# Side-chain replacements in a minibinder against an M10 metallopeptidase domain

The target is an M10 family metallopeptidase C-terminal domain-containing protein from Neisseriaceae.

Target sequence, possibly one domain of the protein: MSGEEGNDFLYGMGGNDTLSGGNGNDHLNGGDGDDYLAGGLGSDTIITGAGRDTVAFTAADIREGSIDRLLDFNPETDKLDLSGMRSLLTGSNANLSWSKMFVDKDPEVILQKDHPYLIFDTEQQTLAYRAAGSSSSTVFAKSDSDDPSKWLDASNIIG

Starting minibinder: DDERFRMKRLLRAGKKEFLELLAELINKNLGSDYSVEEVEKRVESALAEAKGPKVYFSFNSPDGKDRMAFIIPKKQLEEILRR

The two are predicted to dock like this:
Amino acid sequence: MSGEEGNDFLYGMGGNDTLSGGNGNDHLNGGDGDDYLAGGLGSDTIITGAGRDTVAFTAADIREGSIDRLLDFNPETDKLDLSGMRSLLTGSNANLSWSKMFVDKDPEVILQKDHPYLIFDTEQQTLAYRAAGSSSSTVFAKSDSDDPSKWLDASNIIG
Amino acid sequence: DDERFRMKRLLRAGKKEFLELLAELINKNLGSDYSVEEVEKRVESALAEAKGPKVYFSFNSPDGKDRMAFIIPKKQLEEILRR
Repeated sequence: MSGEEGNDFLYGMGGNDTLSGGNGNDHLNGGDGDDYLAGGLGSDTIITGAGRDTVAFTAADIREGSIDRLLDFNPETDKLDLSGMRSLLTGSNANLSWSKMFVDKDPEVILQKDHPYLIFDTEQQTLAYRAAGSSSSTVFAKSDSDDPSKWLDASNIIG
Repeated sequence: DDERFRMKRLLRAGKKEFLELLAELINKNLGSDYSVEEVEKRVESALAEAKGPKVYFSFNSPDGKDRMAFIIPKKQLEEILRR
């Protein structure tokens, strides 16, 4: 099920669903079942719901720089699928898995200049991408959970 | 988390409550005033026309710029509408 232009609300209710918001600031609710959710372009709100759910991002989301809010992402059951971001990885980095690029933000740790990273900021509850050779990062996902210690780690990342 | 609770209540409801809750959700989010009867007609039409294992139905905001769309397993919807 796909949204298009405009700010859409997409509800997967029951069963295993695939929801795509498209353009605009969309609201996706997976409902019950194991769902696949892509906010698309724009700043989207995503409720994964019950079950083992997957939230997907693409390279276009990074280029746009908008931030999706994940309201109930459950690190015990849910995954982030970043396979659609692989076009950002070139040269010697093209075969890196996203989970192996995951690091917690730590001002005492020096990151390799020519290596891309996914940077998790526990204080801001954000996940960002930093390209190889870049001095800056692009936030693309934020948790709205009351329990920041349960939001995300490398084991939740696919692709 | 209120959204997960509302979804569970909606899916456990009998036919009358399902349609009332659905209309309430649609009207709140789209700023619309669909009647329960209008929602029922749309849902039943979508069920009758569904060719696969899932039913899709949607509603537009009054200005046509925003949309609320739903997907539900055909058997689950049939069960709800029998209650």

All structures and binding changes described here are computed predictions, not experimental observations.

## Trial 1: I71->L

I71->L is predicted to be neutral. On the binder's second strand, I71 forms a backbone hydrogen bond with target Y11 and packs against target M1, G12 and D17. Leucine keeps the bond and the M1 contact, which suggests that the other two are dispensable. The starting design remains the incumbent, the best design so far.

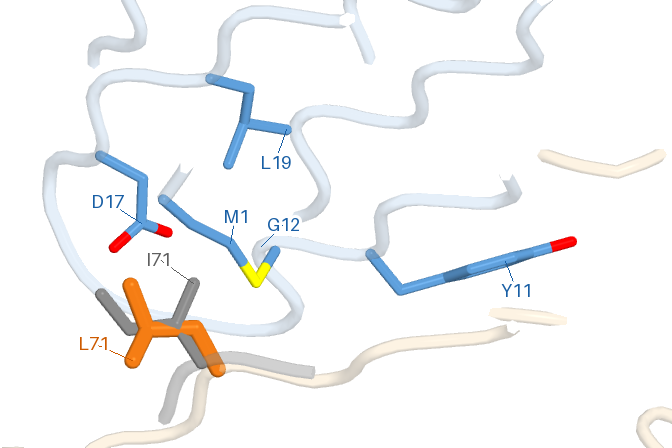
I71->L near target M1, Y11, G12 and D17, with the old side chain gray, the new one orange and target residues blue. Only one of the repeated predictions is pictured each time, with dashes for its possible hydrogen bonds; the text goes by what most predictions agree on, which may be fewer bonds.

## Trial 2: L19->V

With L19->V, predicted affinity is essentially unchanged. Neither leucine nor the smaller valine makes a lasting target contact from this spot on the binder's second helix. The incumbent stays.

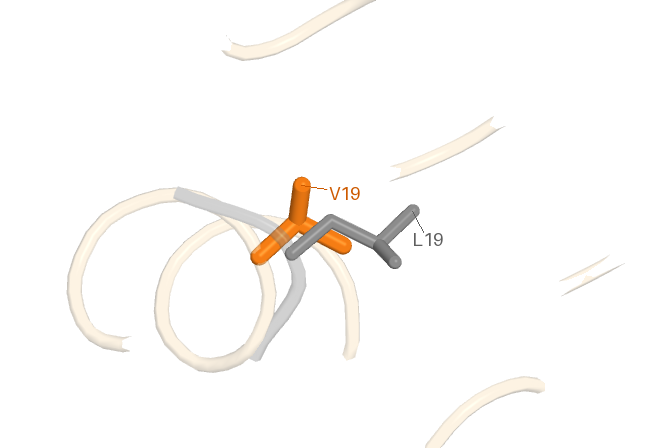
L19->V, with no target residue close enough to draw.

## Trial 3: L10->A/F57->Y/A69->N

L10->A/F57->Y/A69->N is expected to reduce affinity and is discarded. Shortening L10 on the binder's first helix removes its contact with target M13, which binder residue 57 only grazes before and after. On the second strand, N69 adds a hydrogen bond to the backbone of target F9, but binder R67 loses its bonds to target S2 and D8. Lost hydrophobic packing is a plausible cause, although no replacement is isolated.

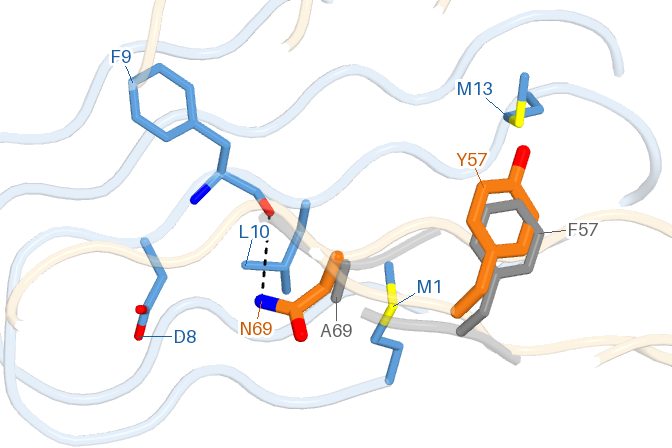
A69->N and F57->Y near target M1, D8, F9, L10 and M13.

## Trial 4: K54->R

K54->R is predicted to be tolerated, with no gain over the incumbent, which stays. From the binder's first strand, either residue forms a salt bridge with target D17 and a hydrogen bond to the backbone of target N16. Arginine also touches target G15, but the shared positive charge probably matters more.

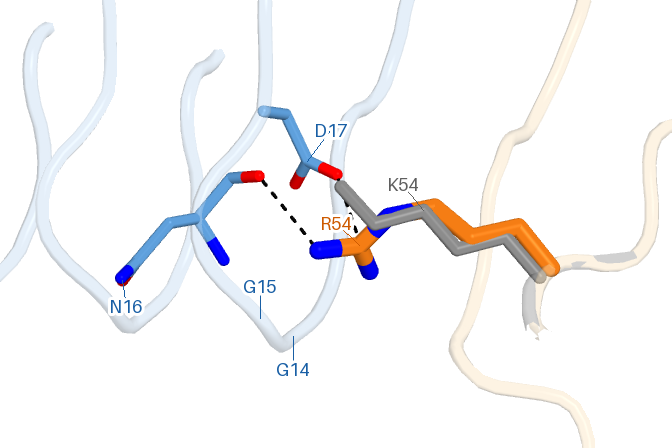
K54->R beside target G14, G15, N16 and D17.

## Trial 5: D66->E/A69->P/Q76->K

Predicted affinity falls sharply with D66->E/A69->P/Q76->K, and the set is dropped. No reliable bound arrangement emerges. In the incumbent, loop residue D66 bonds to target N7, Q76 on the fourth helix skims target G14, and A69 pairs its backbone with target F9 and Y11. Proline lacks the amide hydrogen that such strand pairing needs, making it the likeliest, though unproven, cause.

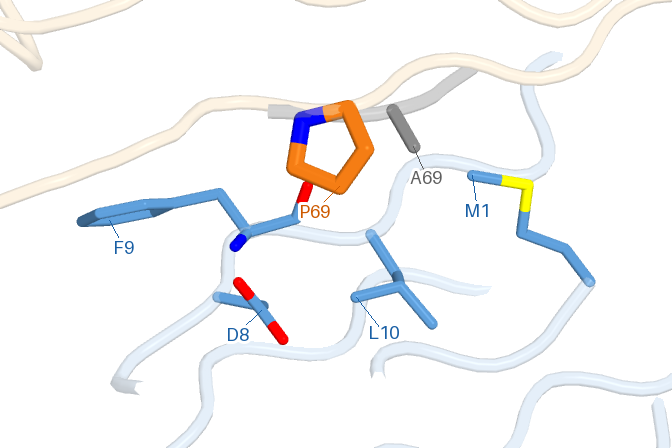
A69->P near target M1, D8, F9 and L10.

## Trial 6: E3->F/M7->L/I71->L

E3->F/M7->L/I71->L is predicted to be deleterious, so the incumbent stands. On the binder's first helix, F3 still packs against target I47 but cannot reproduce glutamate's hydrogen bond to target Y11. Binder L7 retains target M13 but loses methionine's contact with Y11. Since I71->L alone was predicted to be neutral, the weakened hold on this tyrosine is the more likely explanation.

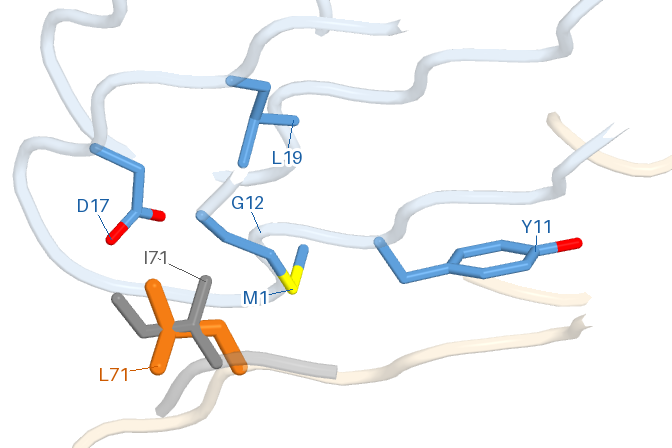
I71->L near target M1, Y11, G12, D17 and L19.

## Trial 7: D66->Q

D66->Q is expected to enhance affinity and gives a new incumbent. In the loop before the binder's second strand, aspartate packs against target N7 and bonds to its backbone, whereas glutamine only brushes target N7, D8 and F9. These contacts do not explain the gain. A longer, uncharged side chain may be better suited to the neighborhood of the acidic D8.

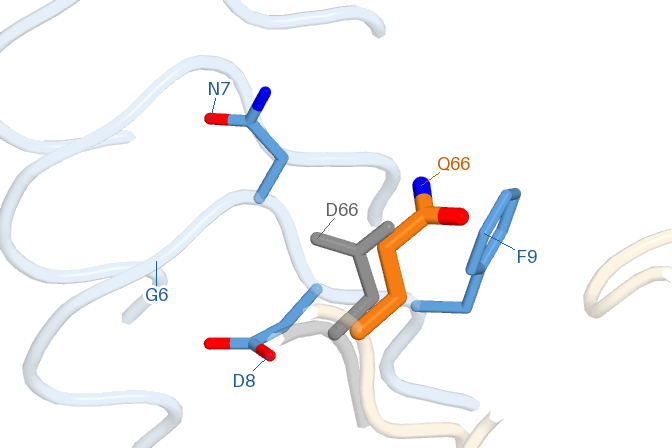
D66->Q beside target G6, N7, D8 and F9.

## Trial 8: E3->L/Q66->F/M68->I

Predicted affinity decreases with E3->L/Q66->F/M68->I, which is not kept. The incumbent's E3 hydrogen-bonds to target Y11 and H27, while leucine offers only packing against target I47 and L71. Binder F66 rests on target N7, and I68, on the second strand, preserves methionine's contacts with target F9 and Y11. As in trial 6, losing glutamate's polar contacts may be costly, but the other replacements could contribute.

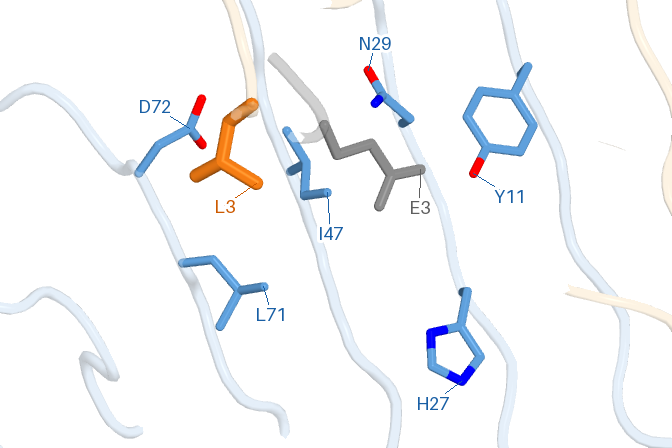
E3->L among target Y11, H27, N29, I47, L71 and D72.

## Trial 9: N29->F/R67->K/Q76->R

N29->F/R67->K/Q76->R is predicted to be damaging and is set aside. F29 on the binder's second helix packs against target F9, as asparagine already did. Binder K67 preserves the backbone bonds to target D8 and F9 but lacks arginine's bond to the backbone of target S2. Binder R76 loses glutamine's faint contact with target G14 and G15. The penalty cannot be assigned to any one of them.

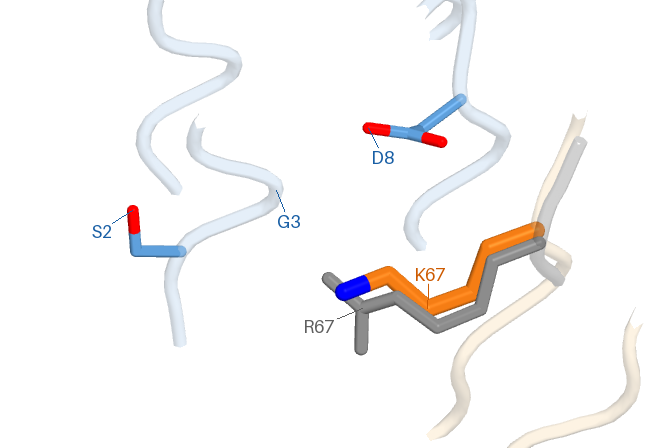
R67->K near target S2, G3 and D8.

## Trial 10: Q66->N

Q66->N is expected to reduce affinity, so glutamine stays. Asparagine has the same amide group on a shorter side chain, and it still grazes target N7 and D8 but no longer F9. Being uncharged is apparently not enough here. Reach may matter too, although such light contacts are weak evidence.

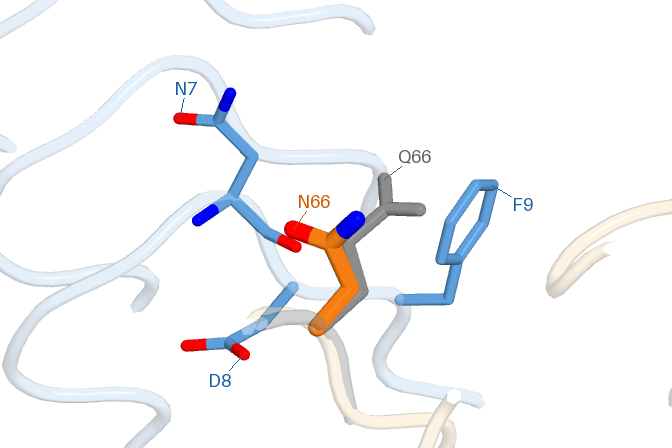
Q66->N beside target N7, D8 and F9.

## Trial 11: K65->R

K65->R leaves predicted affinity about level and is not adopted. Both side chains are positively charged, and from this binder loop both make only glancing contact with target N7.

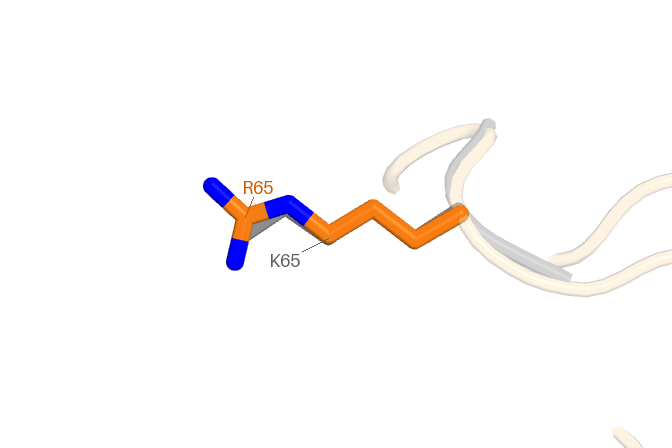
K65->R, with no target residue near enough to show.

## Trial 12: L25->F

L25->F is predicted to be neutral, leaving the incumbent in place. Leucine and phenylalanine both pack against target Y11 from the binder's second helix. The site seems to accept either hydrophobic shape without rewarding the aromatic ring.

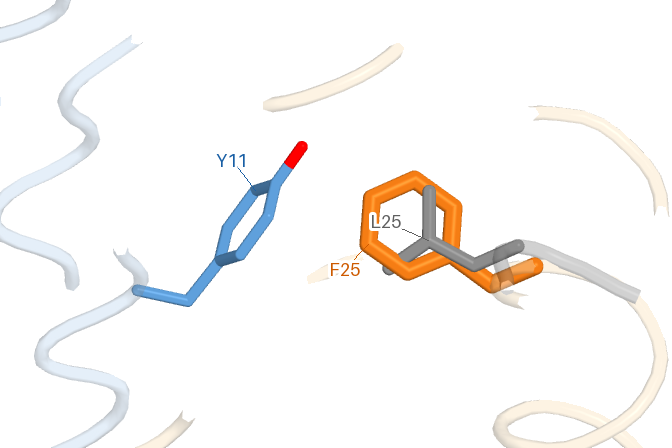
L25->F against target Y11.

## Trial 13: F57->E

F57->E is predicted to be severely damaging and is rejected. The variant has no dependable bound position, even though F57, on the binder's first strand, scarcely touches target M13. Direct contacts therefore do not explain the loss. The ring may support the binder's own hydrophobic core, where a charge would be disruptive.

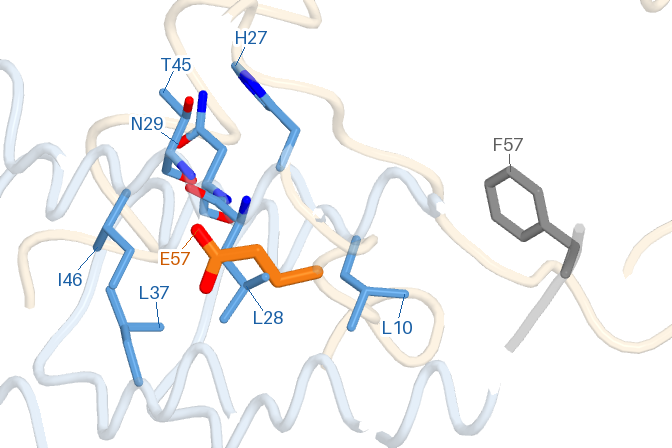
F57->E, with the variant laid onto the earlier design's pose and target L10, H27, L28, N29, L37, T45 and I46 drawn.

## Trial 14: M7->K

With M7->K, predicted affinity falls steeply, and methionine is retained. Binder M7 packs against target Y11 and M13, while lysine makes no lasting contact. Nearby, binder E3 also loses its hydrogen bonds to target Y11 and H27. A charge probably fits this hydrophobic patch poorly and dislodges the first helix.

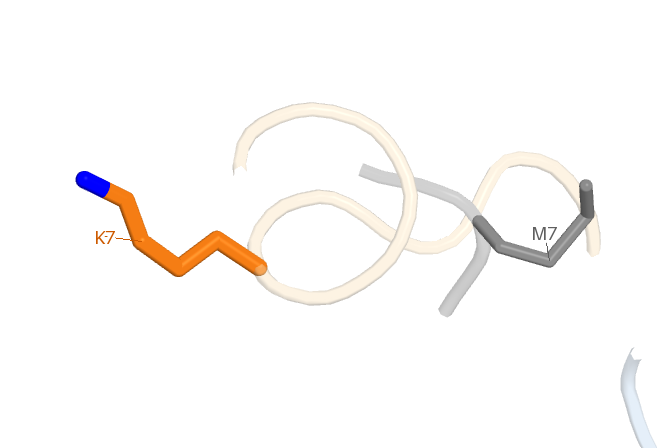
M7->K, with the old binder laid onto the new pose and no target residue close enough to draw.

## Trial 15: K41->R/P53->D/A69->L

K41->R/P53->D/A69->L is predicted to be beneficial, and all three replacements enter the incumbent. Binder positions 41, on the third helix, and 53, in a loop, make no sustained target contact before or after. L69 keeps alanine's strand pairing and contact with target M1, and also reaches target L10. Binder R67 meanwhile trades its bond to target S2 for a salt bridge with D8. Extra hydrophobic packing is an appealing explanation, but A69->L is not tested alone.

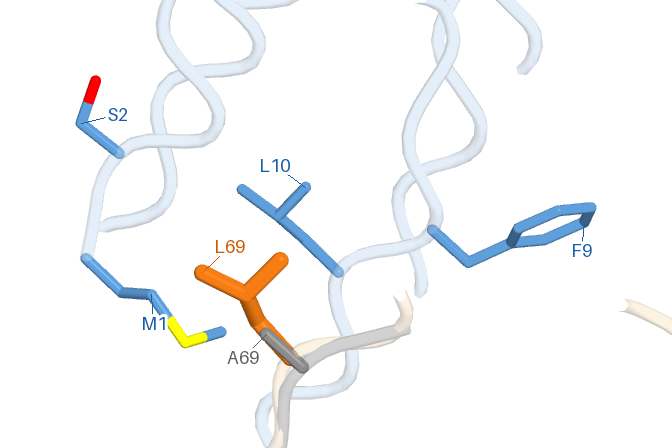
A69->L among target M1, S2, F9 and L10.

## Trial 16: L11->F/L25->F/F70->W

Predicted affinity decreases with L11->F/L25->F/F70->W, and the incumbent is kept. Each larger side chain retains its partners: F11 on the binder's first helix meets target M13 and D32, F25 meets target Y11, and W70 on the second strand meets target Y11 and M13. These contacts do not account for the decline. L25->F was predicted to be neutral on an earlier incumbent, so crowding from the other two, or from all three together, is possible.

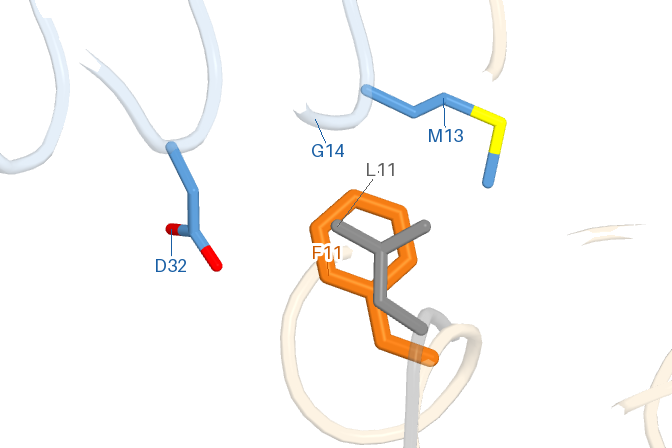
L11->F near target M13, G14 and D32.

## Trial 17: M68->N

M68->N is predicted to be advantageous and is carried forward. Asparagine preserves methionine's packing against target F9 and Y11 and adds a hydrogen bond to the backbone of F9, plausibly reinforcing the strand pairing. Elsewhere, binder R4 gains a salt bridge with target D72, while binder R67 loses its bridge to target D8.

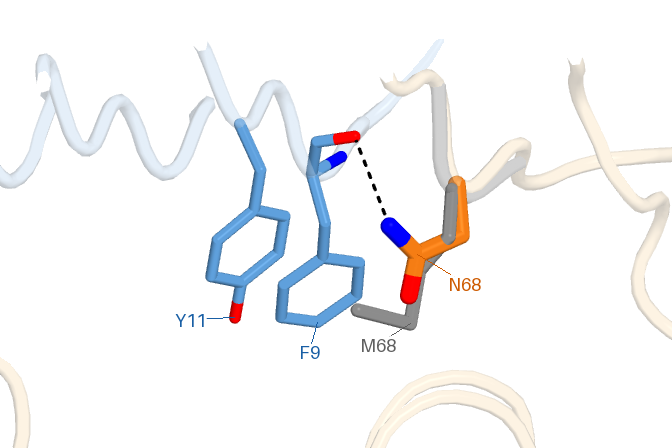
M68->N against target F9 and Y11.

## The final design and what the predictions favor

The best design is the trial 17 variant, carrying K41->R/P53->D/D66->Q/M68->N/A69->L. Its predicted affinity is far higher than that of the start, and its interface is modelled with confidence.

Final minibinder: DDERFRMKRLLRAGKKEFLELLAELINKNLGSDYSVEEVERRVESALAEAKGDKVYFSFNSPDGKQRNLFIIPKKQLEEILRR

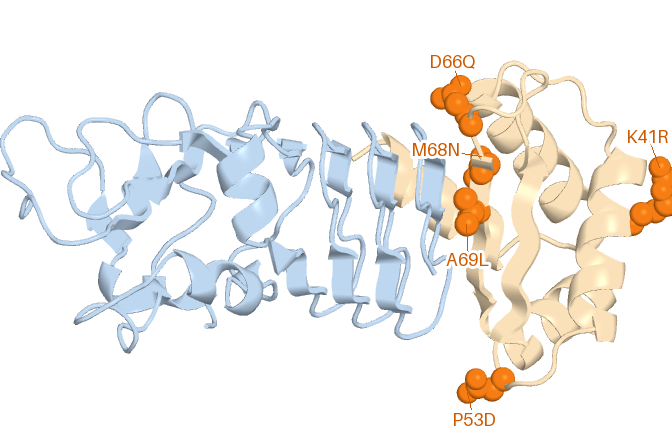
The final complex, with the target pale blue, the binder pale orange and side chains that differ from the start as orange spheres.

The predictions favor a binder that pairs a strand, here residues 67 to 71, with the target backbone at F9 and Y11. Along that strand they favor arginine at 67, asparagine at 68 to bond with the backbone of target F9, and leucine at 69 to reach target M1 and L10, though only the asparagine is tested alone. Isoleucine or leucine serves at 71. In the preceding loop, glutamine at 66 is preferred to aspartate or asparagine.

Target Y11 and M13 call for hydrophobic cover, supplied by binder M7, L10, L11, F18, L25, F70 and I72. Around that patch, the favored design has glutamate at 3 bonding to target H27 and N29, arginine at 4 facing target D72, and lysine at 54 facing target D17, where arginine also serves.

The clearest things to avoid are lysine at binder position 7 and glutamate at 57. Evidence from combined replacements also argues, less firmly, against proline in the pairing strand, a hydrophobic residue at 3, alanine at 10 and bulkier rings at 11 and 70.